# Substitutions in a nanobody against a DUF5133 domain-containing protein

Target, a DUF5133 domain-containing protein from Actinomycetes: MLVPDPKVVRTLLTRYASLRIAQAEREKPQTAGELADVSRALCATMGASSVEEAIVKADALLTASRRAAGGDGDLSLAV

Starting nanobody, numbered sequentially along the chain: EVQLVESGGRLVRTGGSLRLSCAASGRTSNIVVVGWFRQAPGKEREVVAAILWAGDYPWHADFVKGRFTISRDNAKNTVYLQMNSLKPEDTAVYYCAALVRRYLLPHKVYWGQGTQVTVSS

Here is the predicted structure of the unmutated complex.
């Protein structure tokens, strides 16, 4: 689990951005809670201390994974 | 700056299909994601679907799964919402919105003006 599963990263990033947009229109307690949860998961998944850093790492990983689509999800060692 | 212009909303019958378009212009290389939202009269705006700008990775809300599909034209800065099996409860103003990264600043959200979809029985 040193390199995150690209499928998980895509899901988290898309969910984060969808909630971020929803919150910009109207901030609700439910949306704020969901956004906090997804932000924590994204940061933990990418090994980042901020959402901005996590998104940079996620974009880089997703760009790289498109070229190197692997057969074994657990073969990579990161860090 | 990013500008978003929706188009394609119109009156359609129950069971019909419709494709909405969201044309993005300006500094579109900084877009992270584009989403579709809708707001019916007297209701709160709700997210319908979203797609990653660089990766073409869609997400759909549960209430539209199997009926709506978000997609993107690689040759254009245009995002689509294909709407099938339309129901009267799909009647709403549909908005596209973008989350945009900014240099040394928090990400910013831009909205389009909206396009009306009306589904009659």
């Amino acid at each position: 689990m040193l390199v995150p599963d690209p499928k998980v990263v895509r899901t988290l990033l898309t969910r984060y951005a969808s909630l971020r947009i929803a919150q910009a229109e109207r901030e609700k307690p439910q949306t704020a809670g969901e956004l906090a949860d997804v932000s924590r998961a994204l940061c933990a998944t990418m090994g980042a201390s901020s959402v901005e850093e996590a998104i940079v790492k996620a974009d880089a990983l997703l760009t790289a994974s498109r070229r190197a689509a692997g057969g074994d999800g657990d073969l990579s060692l990161a860090v | 700056e990013v500008q978003l212009v929706e188009s394609g909303g119109r009156l359609v019958r129950t069971g019909g299909s419709l494709r909405l378009s969201c044309a993005a212009s300006g500094r579109t290389s900084n877009i992270v994601v584009v989403g579709w939202f809708r707001q019916a009269p007297g209701k709160e705006r709700e997210v319908v679907a979203a797609i990653l700008w660089a990766g073409d990775y869609p997400w759909h809300a549960d209430f539209v799964k199997g009926r709506f599909t978000i997609s993107r034209d690689n040759a254009k800065n245009t995002v689509y919402l294909q709407m099938n099996s339309l129901k009267p409860e799909d009647t709403a103003v549909y908005y596209c919105a973008a989350l945009v990264r900014r240099y040394l600043l928090p990400h910013k959200v831009y909205w389009g003006q909206g396009t009306q979809v009306t589904v009659s029985s």

All structures and binding outcomes here were predicted by computer rather than measured.

## L99G

Replacing L99 in the binder's CDR3 with glycine lowered predicted affinity, so the starting design remained the incumbent. The leucine had rested against target A17, R20 and I21, and without it the binder could not be placed reliably. Its nonpolar bulk probably helped seat the loop on this helix.

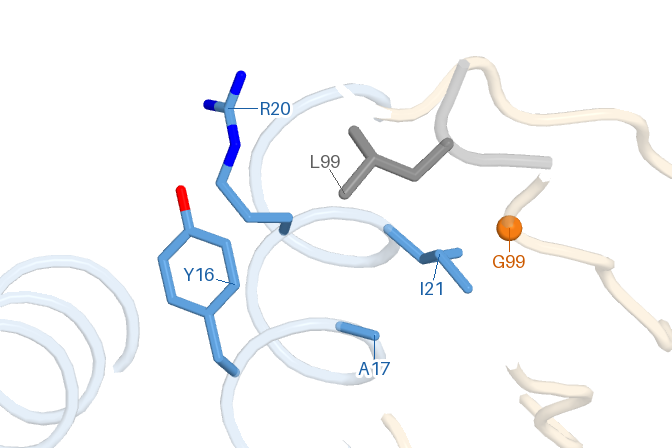
L99G beside target Y16, A17, R20 and I21, with the old side chain gray, the new residue orange and the target blue. In every panel, a dashed line is a polar contact in that particular model; the text goes by what most predictions agree on, which may be fewer bonds.

## L52D

The CDR2 mutant L52D ranked lower and was dropped. Leucine had made a hydrophobic contact with target L13, whereas aspartate yielded no dependable binding geometry. A carboxylate is costly to strip of water, and a leucine neighbor would offer little in return.

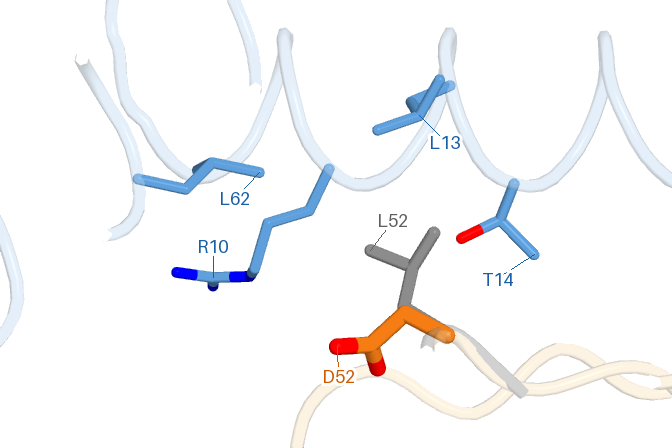
L52D superimposed on the earlier design's pose, near target R10, L13, T14 and L62.

## G55D

Predicted affinity rose with G55D in CDR2, and this mutant became the incumbent. Glycine had only grazed target R66. Aspartate lay against that arginine and formed a salt bridge with target R10. Placing an acid in this basic patch apparently outweighed a lost contact between binder L99 and target I21.

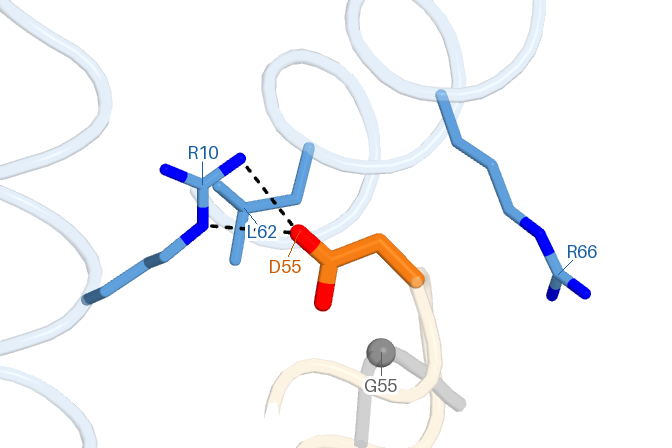
G55D with target R10, L62 and R66.

## V33L

With V33L in CDR1, the design ranked far higher, and the substitution was carried forward alongside G55D. Valine had contacted target A17, while the longer leucine reached T14 as well, probably filling space along the helix. Elsewhere, binder L99 regained target I21, and binder R72 came near the like-charged target R66.

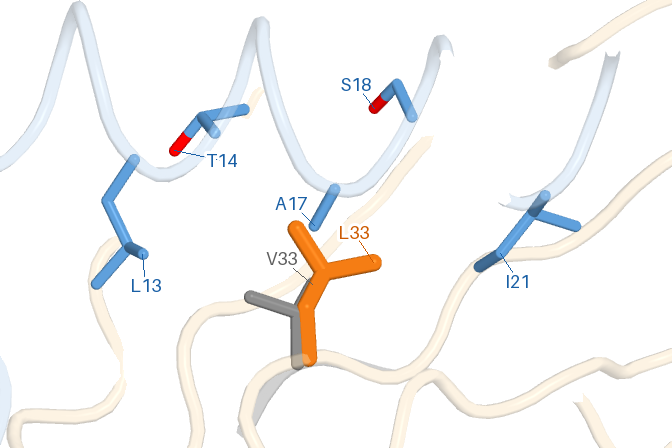
V33L among target L13, T14, A17, S18 and I21.

## H107D

H107D in CDR3 raised predicted affinity and joined the incumbent. Histidine had lain against target Y16, V51, E52 and I55. Aspartate kept the hydrogen bond to Y16 and a backbone hydrogen bond to target R20, but exchanged the V51, E52 and I55 contacts for packing and a salt bridge with R20. Binder V109 also gained contact with R20, while binder D55 lost target L62. Charge pairing may have helped, but so may simply removing the histidine ring.

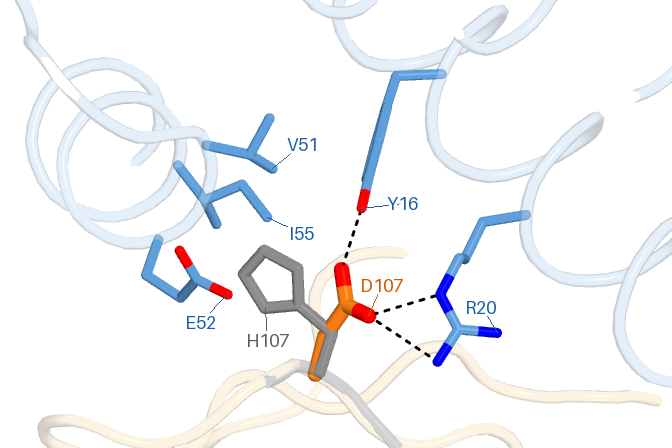
H107D with target Y16, R20, V51, E52 and I55.

## L105G

L105G in CDR3 left the ranking about where it was and was not adopted. Leucine and glycine alike only skimmed target E52, suggesting that this side chain contributed little. A backbone hydrogen bond between binder A54 and target R66 disappeared without evident cost.

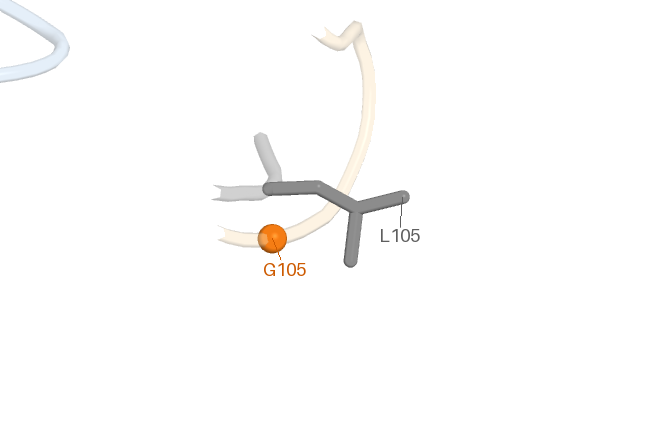
L105G, with no target residue near enough to be drawn.

## V32F

Predicted affinity fell sharply with V32F in CDR1, so valine stayed. It had touched target L13 and I55; phenylalanine kept L13 but met Y16 and A17 in place of I55. Binder L99 lost its contact with Y16, D107 its hydrogen bond to Y16, and A54 its backbone bond to target R66. The ring probably crowded its neighbors, and added packing by binder L52 and D55 did not compensate.

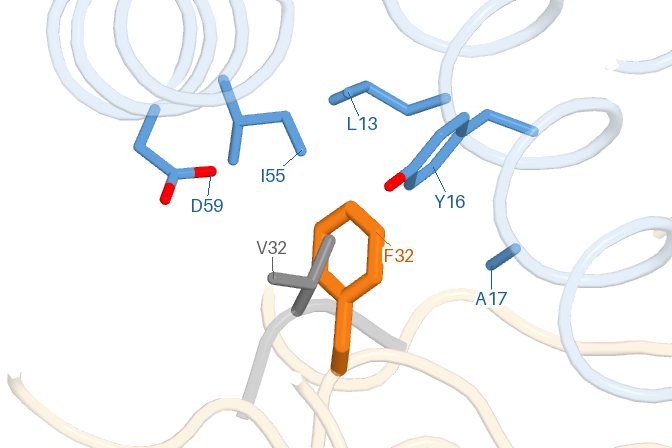
V32F among target L13, Y16, A17, I55 and D59.

## A50H

A50H in CDR2 ranked below the incumbent and was set aside. Alanine had brushed target S18, and histidine made only glancing contact with T14 and S18. Around it, binder W59 lost target T14 while L52 and Y57 gained it, Y57 hydrogen-bonded to target T11, and binder V32 lost target I55. The larger residue seemed to disturb the surrounding fit while adding little itself.

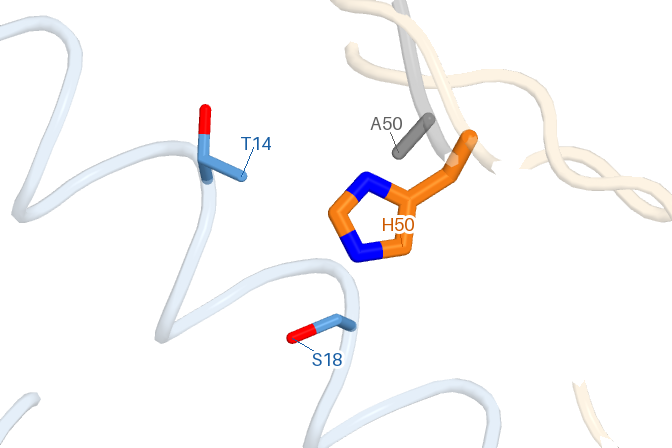
A50H near target T14 and S18.

## D107P

Predicted affinity hardly moved with D107P, and the incumbent kept aspartate. Proline preserved the backbone hydrogen bond to target R20 and touched target I55, but gave up the R20 salt bridge and the interactions with target Y16. Binder V109 also lost R20. The salt bridge therefore looked dispensable, and the earlier gain may have owed more to histidine's removal.

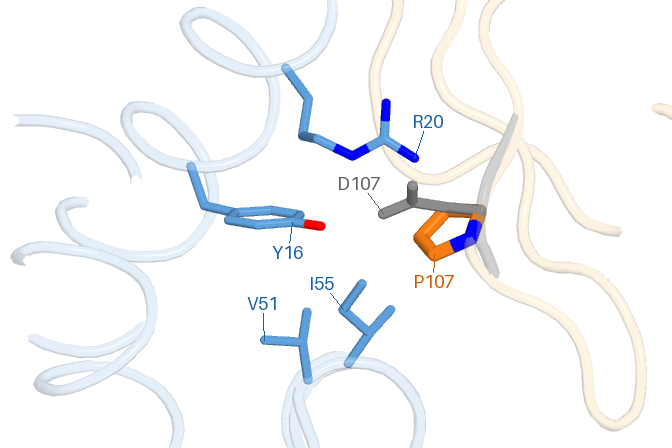
D107P with target Y16, R20, V51 and I55.

## L33V

The reversion L33V ranked far lower, and leucine was retained. Valine still met target A17 but no longer reached T14, with no contact changes elsewhere. This mirrored V33L and supported the inference that leucine's extra reach mattered.

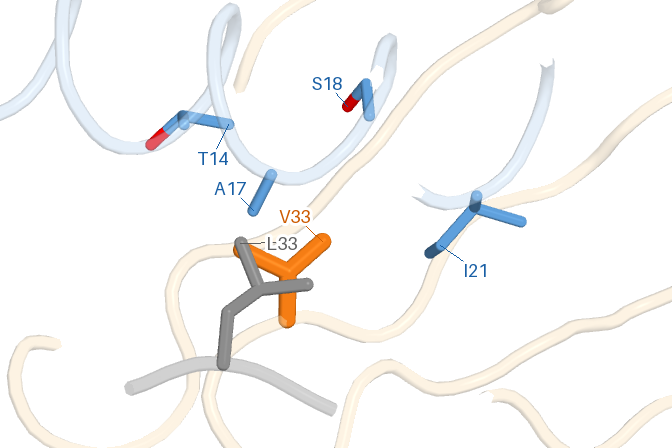
L33V beside target T14, A17, S18 and I21.

## L52K

L52K caused a steep fall in predicted affinity and was discarded. In the incumbent, leucine sat against target R10 and L13; the lysine mutant had no trustworthy docked arrangement. Repulsion from R10 may have contributed, but since aspartate also fared poorly, the simpler inference was that this site needed a nonpolar side chain.

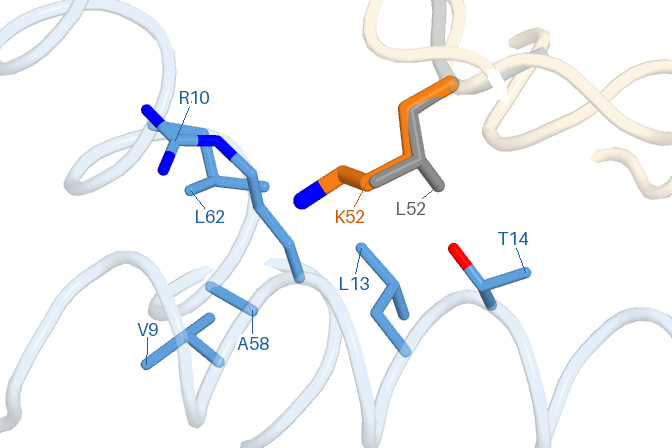
L52K superimposed on the earlier design's pose, near target residues including R10, L13, T14 and L62.

## V109Y

The CDR3 mutant V109Y ranked far below the incumbent and went no further. Valine had nestled among target R20, I21 and A24. With tyrosine, the modelled complex was too uncertain to interpret, though a large ring plausibly could not fit where the compact valine had.

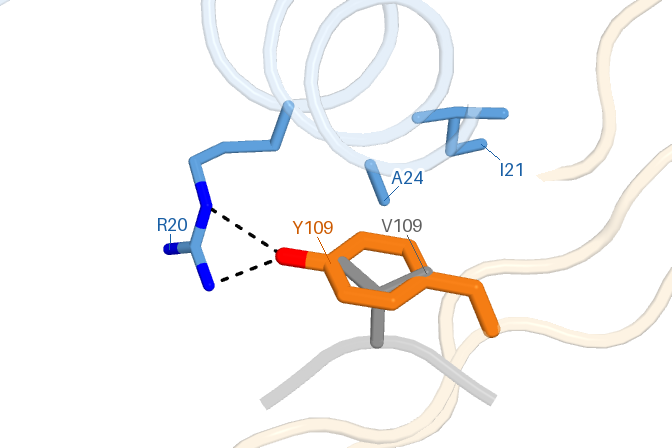
V109Y against target R20, I21 and A24.

## A50Q

Under A50Q, predicted affinity fell, so alanine again stayed. Glutamine made fuller contact with target S18, but binder L99 lost target I21. Together with A50H, this suggested limited room at position 50, where a closer local contact could come at the expense of the wider fit.

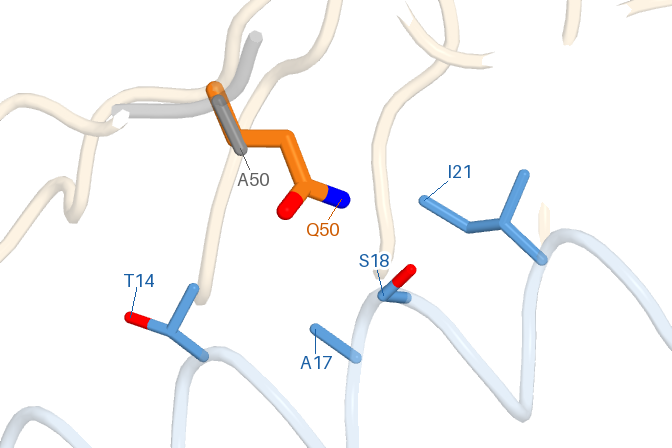
A50Q with target T14, A17, S18 and I21.

## A98V

A98V in CDR3 ranked about level with the incumbent and was not kept. Both alanine and valine made only marginal contact with target I21, so the added hydrophobic bulk apparently found no useful surface to cover.

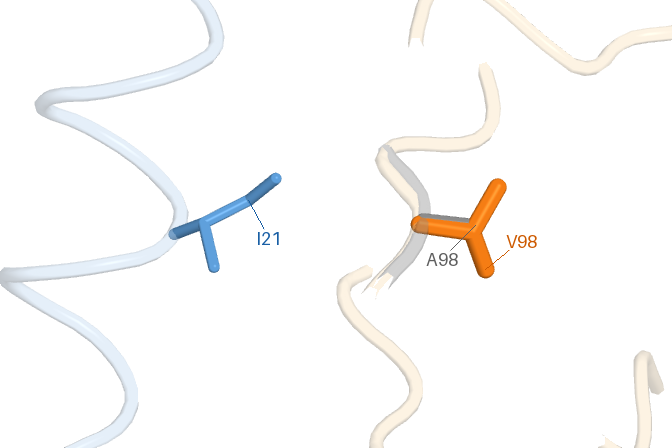
A98V near target I21.

## D107E

D107E made no appreciable difference to predicted affinity, and aspartate remained. Glutamate preserved the hydrogen bonds to target Y16 and R20 and the R20 salt bridge. It reached target I55 but also approached the like-charged target E52. Meanwhile, binder D55 gained target L62 and binder V109 lost R20. These changes may have cancelled, or mattered little at a position that also accepted proline.

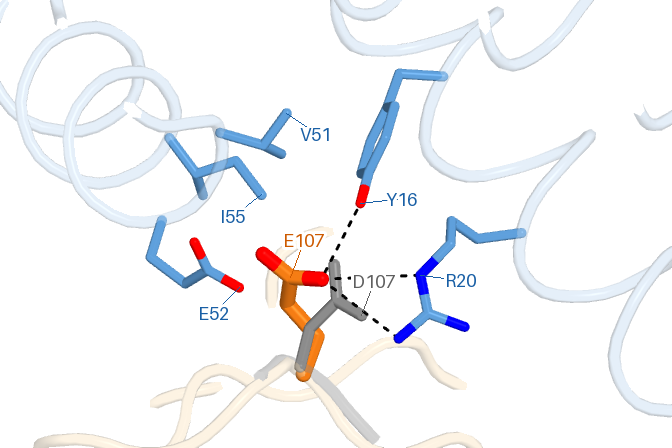
D107E with target Y16, R20, V51, E52 and I55.

## L33G

Predicted affinity dropped steeply with L33G, leaving the incumbent in place. Leucine had covered target T14 and A17, whereas glycine held no stable contact with the target. Binder L52 gained T14 and binder D55 packed closer to target R10, but these shifts apparently could not replace the missing side chain.

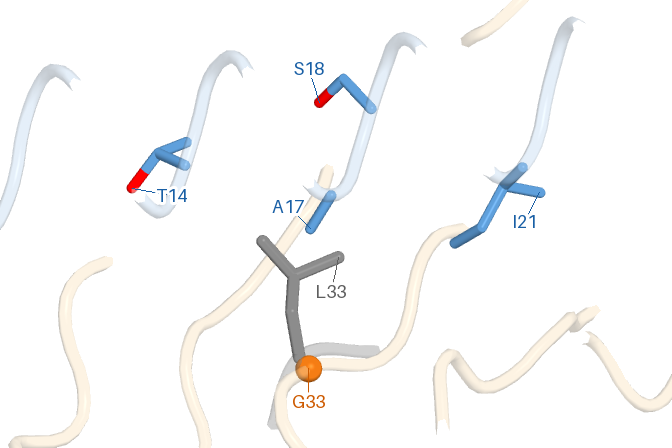
L33G beside target T14, A17, S18 and I21.

## V33L/G55D/H107D

The best design overall carried V33L/G55D/H107D. It ranked far higher than the start, and its interface was predicted with confidence.

Final sequence: EVQLVESGGRLVRTGGSLRLSCAASGRTSNIVLVGWFRQAPGKEREVVAAILWADDYPWHADFVKGRFTISRDNAKNTVYLQMNSLKPEDTAVYYCAALVRRYLLPDKVYWGQGTQVTVSS

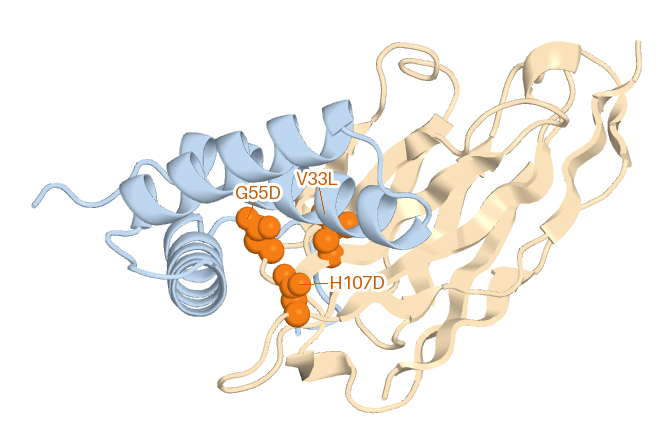
The final complex, with the target pale blue, the binder pale orange and the V33L/G55D/H107D side chains as orange spheres.

## What the predictions favored

The predictions favored closely fitted nonpolar side chains along the target helix from L13 to A24. Leucine at binder position 33 gave the largest gain, and V32, L52, L99 and V109 each outranked the replacements tried. Binder F37, W59, A97 and W111 lined the same helix but were not varied.

Among polar contacts, the predictions favored aspartate at binder position 55, beside target R10 and R66. At position 107, aspartate outranked histidine, and glutamate or proline served about as well as aspartate. Salt bridges from binder E44 to target K28 and from binder R101 to target D59 went untested, while the substitutions at 98 and 105 mattered little.

For predicted affinity, the binder changes to avoid were charge of either sign at 52, shorter side chains at 33 or 99, aromatic bulk at 32 or 109, and large polar residues in place of A50.